# A helical minibinder against a Vibrio N-acetyltransferase domain-containing protein

The target, an N-acetyltransferase domain-containing protein from Vibrio, is represented by this sequence: MLKKTTALSAEIDCSWQKQFKVSCNLYNGYSYDPHYWQKFSDLCAVFLYQSDGCTFISCPENLWDKIKHVQPSELERKLNNKQLFCEYDDVDYYLFNDGKINQDDGIISLSIESDLELLESFVSRMSEEDILKADFDLDSHFFYGIFDNKALVAVLASYCYKGKEPFESLSILVAPEARGKGYGKRLLAHLVSEVKSRQRKVRYRVNIENTPSIKLCQSLGFEAYSRQRIFTPE

The starting design is a minibinder of 76 residues: MKKQVENLRAQFVKLKREFGELGEAKLAALSQLYIEAADELIEMIEAGADRGFIKPLEPRLINGEKELTKRVEALR

Folding the sequences together gives this model.
């Protein structure tokens, strides 16, 4: 079944065609990009991007020569036989209909310039595991916070690296004592409203096994669009 | 993320110098390989590569810095 073509889906597809340095969208087959980590001789990685009927792959040329005839449905098994295992398995979610989401007056814009000590104090309350899982980084571009009893209890950080326009990525941290109160959903909804003013769109990337995070974005109407898998020797 | 990689690069430069001072030629050469990998990662970030192309390298740089730091301290 062919996916519905929208302006957003065209922007997404164009962004990935640029990443794989192809001028056309290839369906029902591989589009190969010989991207490598040339400085790590012991690293052999496969980057596999899949959307509706489209498969893009980047891997070392010598591995490509061994796998280029493998049907996409058999690729993971063949890679596993070569001791390459899926280390990352992420889905990108997007909001194709955002007319229902409005600003949240209870959310405060923060900045590194004005609020660095507050943000650093908040991050110090999180475990290393929480920070790593959320991929949270104070080197982000926008910050939004929720206060409860005058304490900062949840933060969304978003960023758009040069060349990645119009797609903003994000991470969310919620203090342990504040979890389960819908703060993450409020922050995400607020970001959706905020990116409209800067002519951007949210790219919600989440590990396929992160059910709470998936349910969060689905509750706001986000839809899965593409899957990225990375296979490595470990 | 670019700043963290730049900081790791600086640590590998320091490690290369320290291993050289200790007469550890192989570890200094390994430190140089990590410097070059960090440079490649920085170039990919500046070129706007998707984070998926970057993910496998970042933890390997972090672990390399940790292991080489342990090694230089054990040799002092």
């Amino acid at each position: 079944m062919l996916k519905k073509t929208t302006a957003l889906s065209a922007e997404i597809d164009c962004s990935w065609q640029k990443q794989f340095k192809v001028s056309c969208n290839l369906y029902n087959g591989y589009s190969y990009d010989p991207h490598y980590w040339q400085k790590f001789s012991d690293l052999c990685a496969v980057f596999l991007y899949q959307s509706d009927g489209c498969t893009f792959i980047s891997c070392p040329e010598n591995l490509w020569d061994k796998i280029k005839h493998v049907q996409p449905s058999e690729l993971e098994r063949k890679l596993n036989n070569k001791q390459l295992f899926c280390e990352y398995d992420d889905v990108d979610y997007y909001l194709f209909n955002d007319g229902k989401i409005n600003q949240d007056d209870g959310i405060i814009s923060l900045s590194i310039e004005s609020d660095l000590e507050l943000l650093e104090s908040f991050v110090s309350r999180m475990s290393e595991e929480d920070i790593l899982k959320a991929d949270f980084d104070l080197d982000s571009h926008f910050f939004y916070g929720i206060f409860d009893n005058k304490a900062l209890v949840a933060v969304l950080a978003s960023y758009c690296y040069k060349g990645k326009e119009p797609f903003e990525s994000l991470s969310i941290l919620v203090a342990p004592e504040a979890r389960g109160k819908g703060y993450g959903k409020r922050l995400l909804a607020h970001l959706v409203s905020e990116v409209k003013s800067r002519q951007r769109k949210v790219r919600y990337r989440v590990n396929i096994e992160n059910t709470p995070s998936i349910k969060l974005c689905q509750s706001l109407g986000f839809e899965a669009y593409s899957r990225q898998r990375i296979f490595t020797p470990e | 993320m670019k700043k963290q990689v730049e900081n790791l690069r600086a640590q590998f430069v320091k490690l290369k110098r320290e291993f050289g001072e200790l007469g550890e030629a192989k570890l200094a050469a390994l430190s140089q390989l990590y410097i070059e990998a960090a440079d490649e990662l920085i170039e990919m970030i500046e070129a706007g590569a998707d984070r998926g192309f970057i993910k496998p390298l970042e933890p390997r740089l972090i672990n390399g810095e940790k292991e080489l730091t342990k090694r230089v301290e054990a040799l002092r």

The site has a hydrophobic centre, formed by the target's Trp37, Phe40, Leu43, Phe47 and Ile230, with polar and charged residues such as Gln19, Lys39, Glu87 and Asp135 around it. The binder meets this surface mainly with its second and third helices and the loop between them. All structures and binding outcomes described here are computer predictions, with no measurement behind them.

## The binder's loop and its flanking helices

The first round makes the loop mutation Asp50Glu, which comes out behind the starting design in the prediction. Asp50 rests against the target's Trp16 and Gln19, hydrogen-bonds to Gln19 through its backbone, and forms salt bridges with Lys164 and Arg205. With glutamate, the binder cannot be placed reliably. Since the charge is unchanged, the extra methylene may carry the carboxylate beyond a good pairing distance.

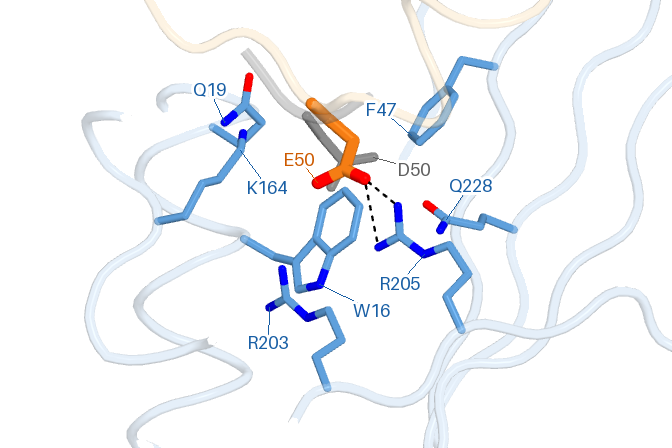
Asp50Glu near the target's Trp16, Gln19, Lys164 and Arg205, with the old side chain in gray, the new one in orange and target residues in blue. Throughout, dashed lines are the polar contacts of just the one model drawn; the description keeps to bonds found in a majority of the models.

Lys55Val, in the third helix, is expected to hurt. The lysine lies along the target's Tyr88 and Ile230 and ends in a salt bridge with Asp90. Valine has neither the reach nor the charge, and its branched shape suits helices poorly. Any of these could explain why the variant's position on the target is uncertain.

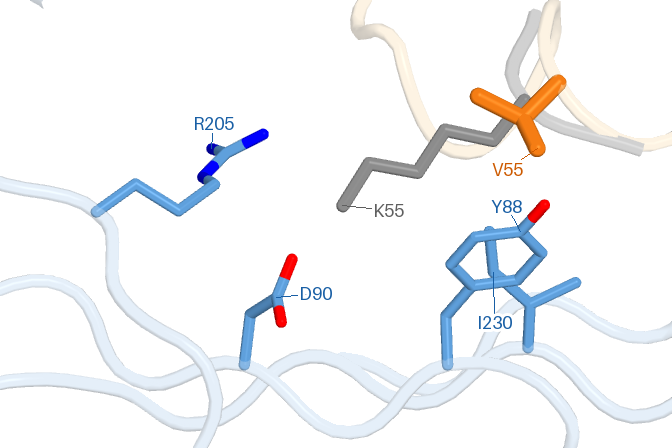
Lys55Val beside the target's Tyr88, Asp90 and Ile230.

With Gly48Glu, in the loop, the modelled interface deteriorates. Gly48 makes a backbone hydrogen bond to the target's Gln19, whereas the variant yields no dependable complex. Glycine allows backbone angles that are costly for other residues, so the mutation may distort the turn.

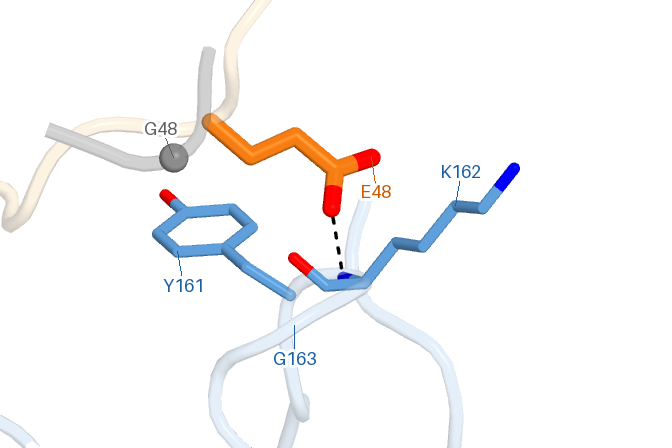
Gly48Glu with the target's Tyr161, Lys162 and Gly163.

The next round combines Glu40His, Asp50Met and Phe53His, and is predicted to be very harmful. Glu40, in the second helix, hydrogen-bonds to the backbone of the target's Gln38 and Lys39, while Phe53, in the third, sits against the target's Phe20 and Phe47. The mutations remove that acceptor, the charge of Asp50 and a nonpolar ring all at once. No clear binding mode remains, and the blame cannot be divided.

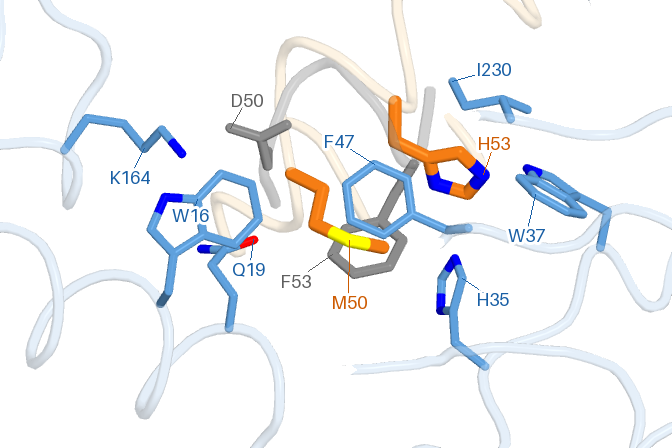
Asp50Met and Phe53His, laid onto the earlier design's pose, among the target's Trp16, Gln19, Trp37, Phe47 and Lys164.

Tyr34Gln, Ala37Gly and Phe53Asn together come out far behind in the prediction. In the second helix, Tyr34 has no lasting contact with the target, and Ala37 touches the target's Phe40. Glycine may loosen that helix, and asparagine is a small, polar substitute for the ring at position 53. The variant's placement is too doubtful to test either idea. The starting design is still the best design so far.

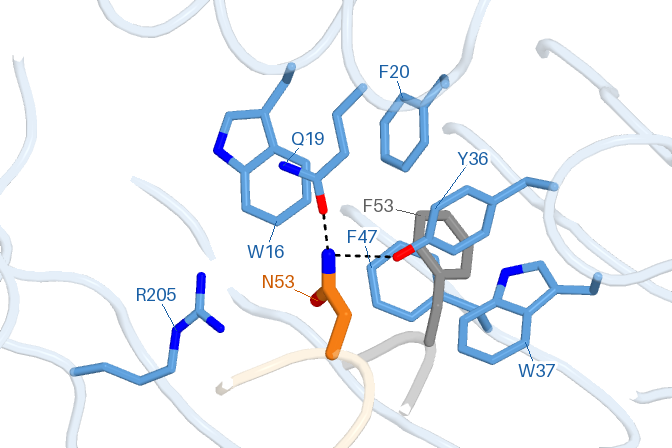
Phe53Asn amid the target's Trp16, Phe20, Trp37 and Phe47.

## The helices across the hydrophobic centre

When Met44Arg in the second helix is paired with Leu57Tyr in the third, the modelled interface improves greatly. Met44 only grazes the target's Trp37, and arginine finds no regular partner. Leu57 lies against the target's Trp37, Phe40 and Leu43, while the tyrosine meets Leu43 and Ala45. Elsewhere, the binder's Leu41 gains contact with the target's Trp37 and its Pro56 with Ala45, although its Glu40 lets go of Gln38 and Lys39. A broader side chain on a hydrophobic surface is a plausible cause, but neither mutation is tested alone. Both are carried forward.

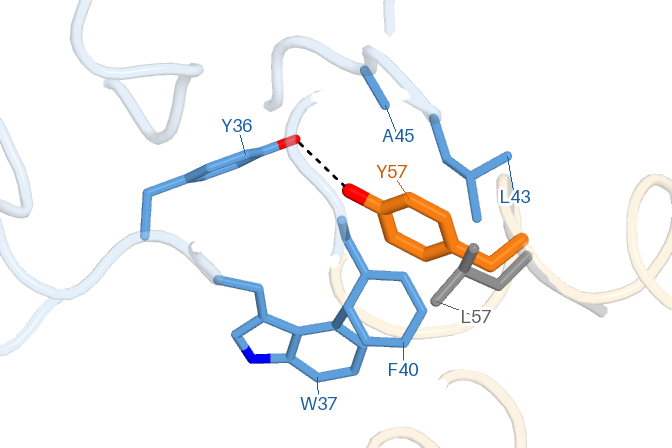
Leu57Tyr with the target's Trp37, Phe40, Leu43 and Ala45.

Adding Glu36Asp, Arg44Lys and Arg60Val is expected to help. Asp36 settles against the target's Lys39, which the glutamate only brushes. Lys44 reaches the target's Tyr36 and Trp37 and hydrogen-bonds to the Tyr36 backbone. In the third helix, Arg60 has a salt bridge to the target's Glu87 and a hydrogen bond to Thr232; valine exchanges these for nonpolar contact with Phe40 while still touching Thr232. Closer packing may outweigh the lost polar bonds, though no single mutation can be credited.

This variant becomes the best design so far, and it sits differently on the target. The binder's Tyr34 now meets the target's Leu43, its Ala37 meets Lys39, and its Glu40 regains the bond to Gln38. The loop gives up its backbone bonds to the target's Gln19 and its contact with Trp16, and several residues of the third helix change partners.

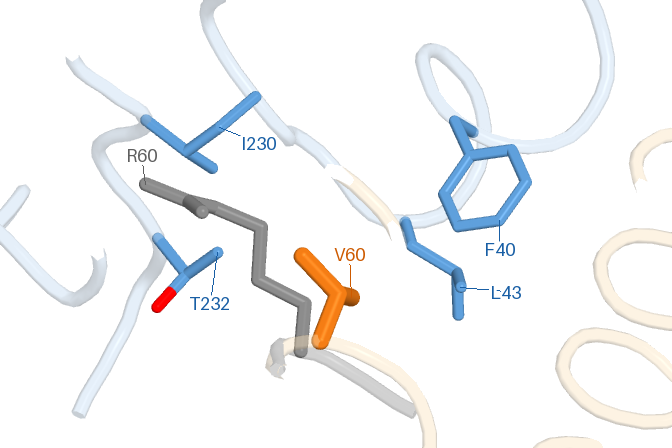
Arg60Val, with the old binder laid onto the new pose, beside the target's Phe40, Leu43, Ile230 and Thr232.

## The binding face of the third helix

Pro56Glu is predicted to do considerable harm. The proline ring nestles against Phe47, Tyr88 and Ile230 on the target's strands, and the glutamate variant has no trustworthy placement. Burying a carboxylate on this largely nonpolar patch would be costly, and proline may also help shape the early part of the helix.

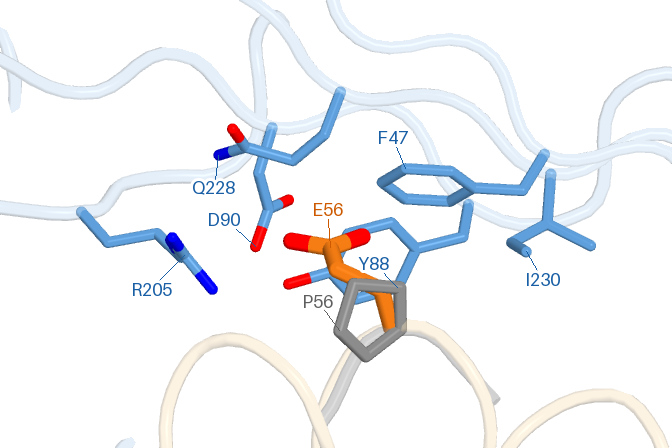
Pro56Glu, laid onto the earlier design's pose, near the target's Phe47, Tyr88, Asp90 and Ile230.

Tyr57Phe is predicted to be harmless, finishing about level with the best design so far. In the shifted arrangement, Tyr57 lies among the target's Trp37, Phe40, Phe47 and Ile230 and hydrogen-bonds to Trp37. Phenylalanine loses the bond, keeps those neighbours and adds Phe20, while the binder's Arg51 gains a hydrogen bond to the backbone of the target's Asp139. The ring therefore seems to matter more than the hydroxyl. Tyrosine is retained.

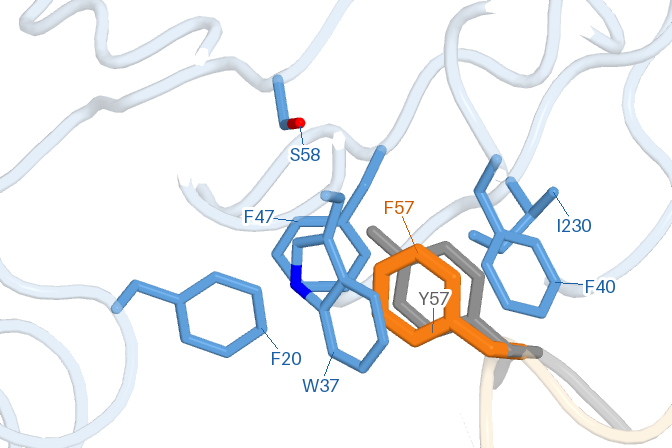
Tyr57Phe among the target's Phe20, Trp37, Phe40, Phe47 and Ile230.

A round of Gly48Leu, Phe53Tyr and Lys55Tyr makes the modelled interface deteriorate sharply. By this stage Gly48 has no persistent target contact, Phe53 leans on the target's Ser15, Trp16 and Gln19, and Lys55 pairs with the target's Asp135. The variant cannot be positioned with confidence. A strained loop, an ill-fitting hydroxyl and a lost salt bridge are all possible causes.

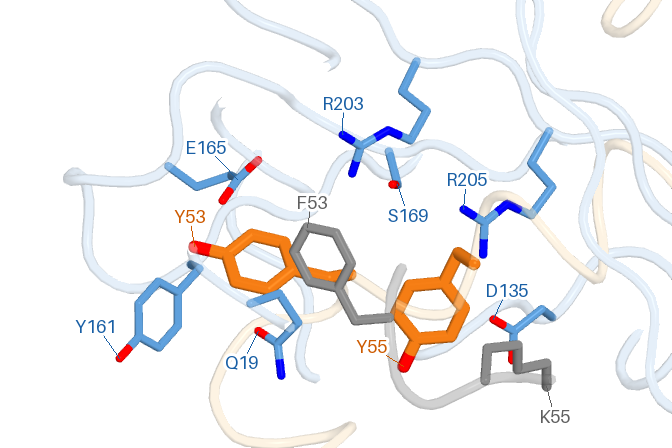
Phe53Tyr and Lys55Tyr, laid onto the earlier design's pose, with the target's Gln19, Asp135, Tyr161 and Arg205.

Arg51Ile with Tyr57Val is expected to hurt badly. Arg51 forms a salt bridge with the target's Asp137 and lies against Tyr159. Isoleucine cannot supply the charge, and valine is probably too short to span the aromatic cluster as Tyr57 does. No reliable complex emerges, and either loss could be responsible.

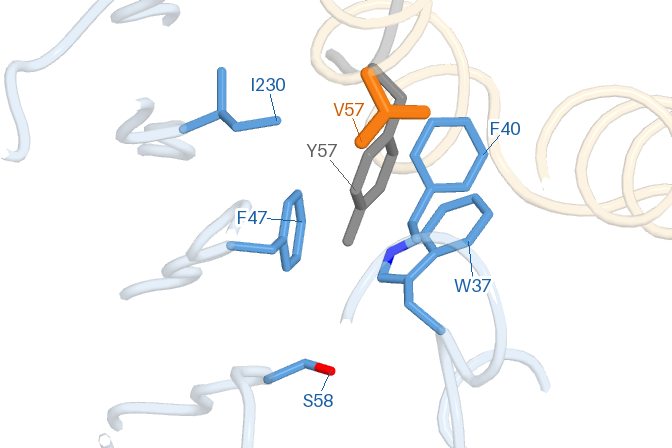
Tyr57Val facing the target's Trp37, Phe40, Phe47 and Ile230.

Ile54Ala comes out ahead in the prediction. Both side chains touch the target's Trp37, and the binder's Tyr57 loses its hydrogen bond to that residue, so the contacts do not explain the gain. Alanine favors helices and may leave the bulky indole more room. The mutation joins the best design so far.

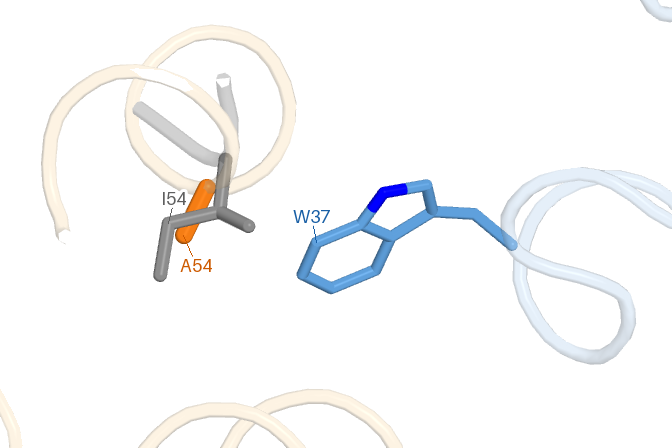
Ile54Ala next to the target's Trp37.

Tyr57Arg falls far behind in the prediction. Tyrosine here contacts the target's Tyr36, Trp37, Phe40, Phe47 and Ile230. Arginine keeps only Tyr36 and Trp37 and forms a salt bridge with the target's Asp33. The binder shifts, parting its Asp36 from the target's Lys39 and costing its Glu40 the contact with Trp37 and the bond to Gln38. The new ion pair appears to be poor compensation for the lost hydrophobic packing.

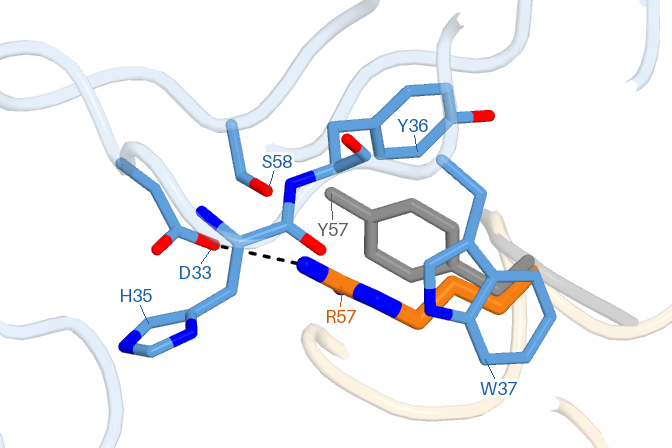
Tyr57Arg, with the old binder laid onto the new pose, near the target's Asp33, Tyr36 and Trp37.

Phe53Tyr, Pro56Leu and Tyr57Ile in combination are predicted to be strongly harmful. Before the change, Phe53 covers the target's Trp16 and Gln19, Pro56 the patch around Tyr88, and Tyr57 the aromatic cluster. Afterwards the binding mode is unresolved. All the replacements remain largely hydrophobic, which suggests that shape matters as well, without showing at which position.

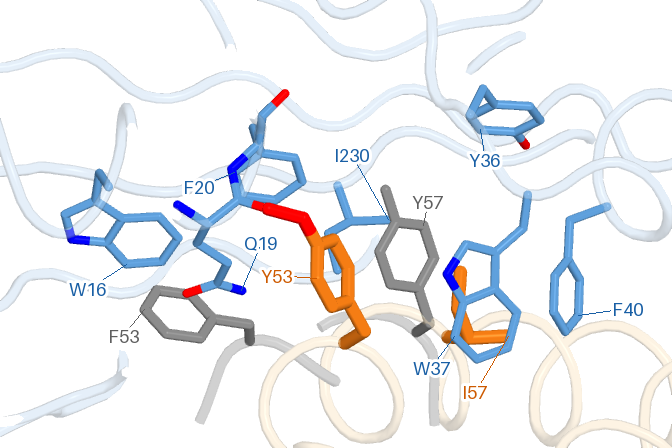
Phe53Tyr and Tyr57Ile with the target's Trp16, Gln19, Trp37, Phe40 and Ile230.

## The target's Leu43 and the neighbouring aromatic cluster

With Leu33Ile, Tyr34Arg and Tyr57Thr, the modelled interface deteriorates severely. Leu33 and Tyr34, in the second helix, both rest on the target's Leu43, and the variant has no well-defined seat on the target. Its mutations alter branching and add charge beside that leucine, and replace the ring at position 57 with a small polar group. Loss of the ring would fit the Tyr57Arg result, but the other mutations may contribute.

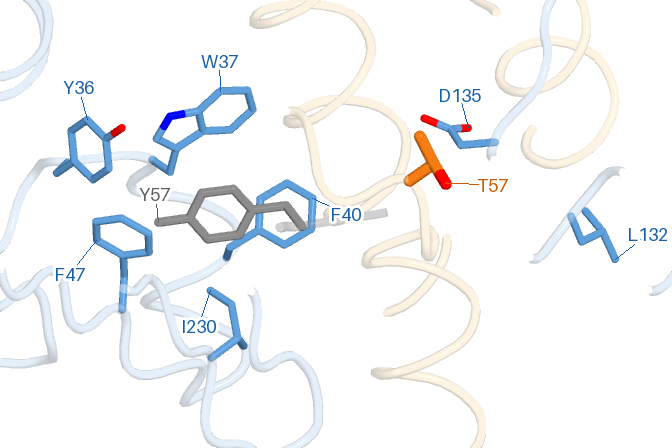
Tyr57Thr, laid onto the earlier design's pose, among the target's Tyr36, Trp37, Phe40, Phe47 and Ile230.

## The interface as a whole

The best design of the series carries Glu36Asp, Met44Lys, Ile54Ala, Leu57Tyr and Arg60Val. It comes out far ahead of the start in the prediction, and its interface is modelled with confidence.

Its sequence is: MKKQVENLRAQFVKLKREFGELGEAKLAALSQLYIDAADELIEKIEAGADRGFAKPYEPVLINGEKELTKRVEALR

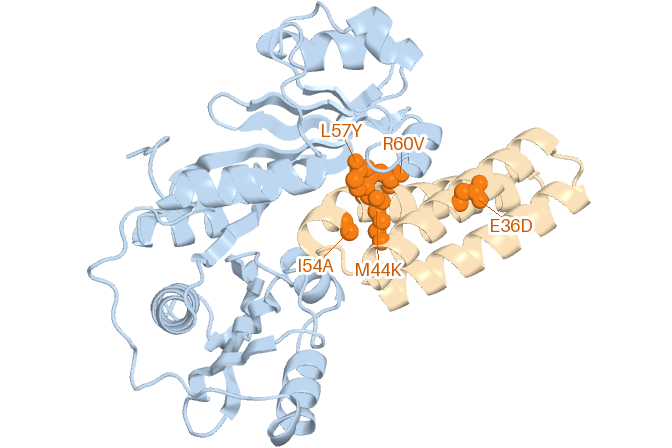
The whole final complex, with the target in pale blue, the binder in pale orange and the side chains that differ from the start as orange spheres.

The predictions favor an aromatic ring at binder position 57, set among the target's Trp37, Phe40, Phe47 and Ile230, with tyrosine and phenylalanine serving about equally. They also favor keeping the binder's Pro56 against the target's strands, and prefer alanine to isoleucine at position 54. The binder's Leu33, Tyr34, Ala37, Leu41, Val60 and Leu61 extend the nonpolar face, while its Phe53 covers the target's Trp16 and Gln19. Support for the binder's Asp36, Lys44 and Val60 applies only to the group, and Phe53 is never changed alone.

Around that centre, the favored design places Arg51 and Lys55 opposite the target's Asp137 and Asp135, and Glu40 against the backbone of the target's Gln38 and Lys39. In the starting arrangement, the predictions also prefer Gly48 and Asp50 to glutamate in the binder's loop, and Lys55 to valine. They argue against glutamate at binder position 56, arginine at 57, and combinations that trade the ring at 57 for valine, isoleucine or threonine. Overall, they favor a close-fitting nonpolar face over the target's aromatic centre, with charges kept to the rim.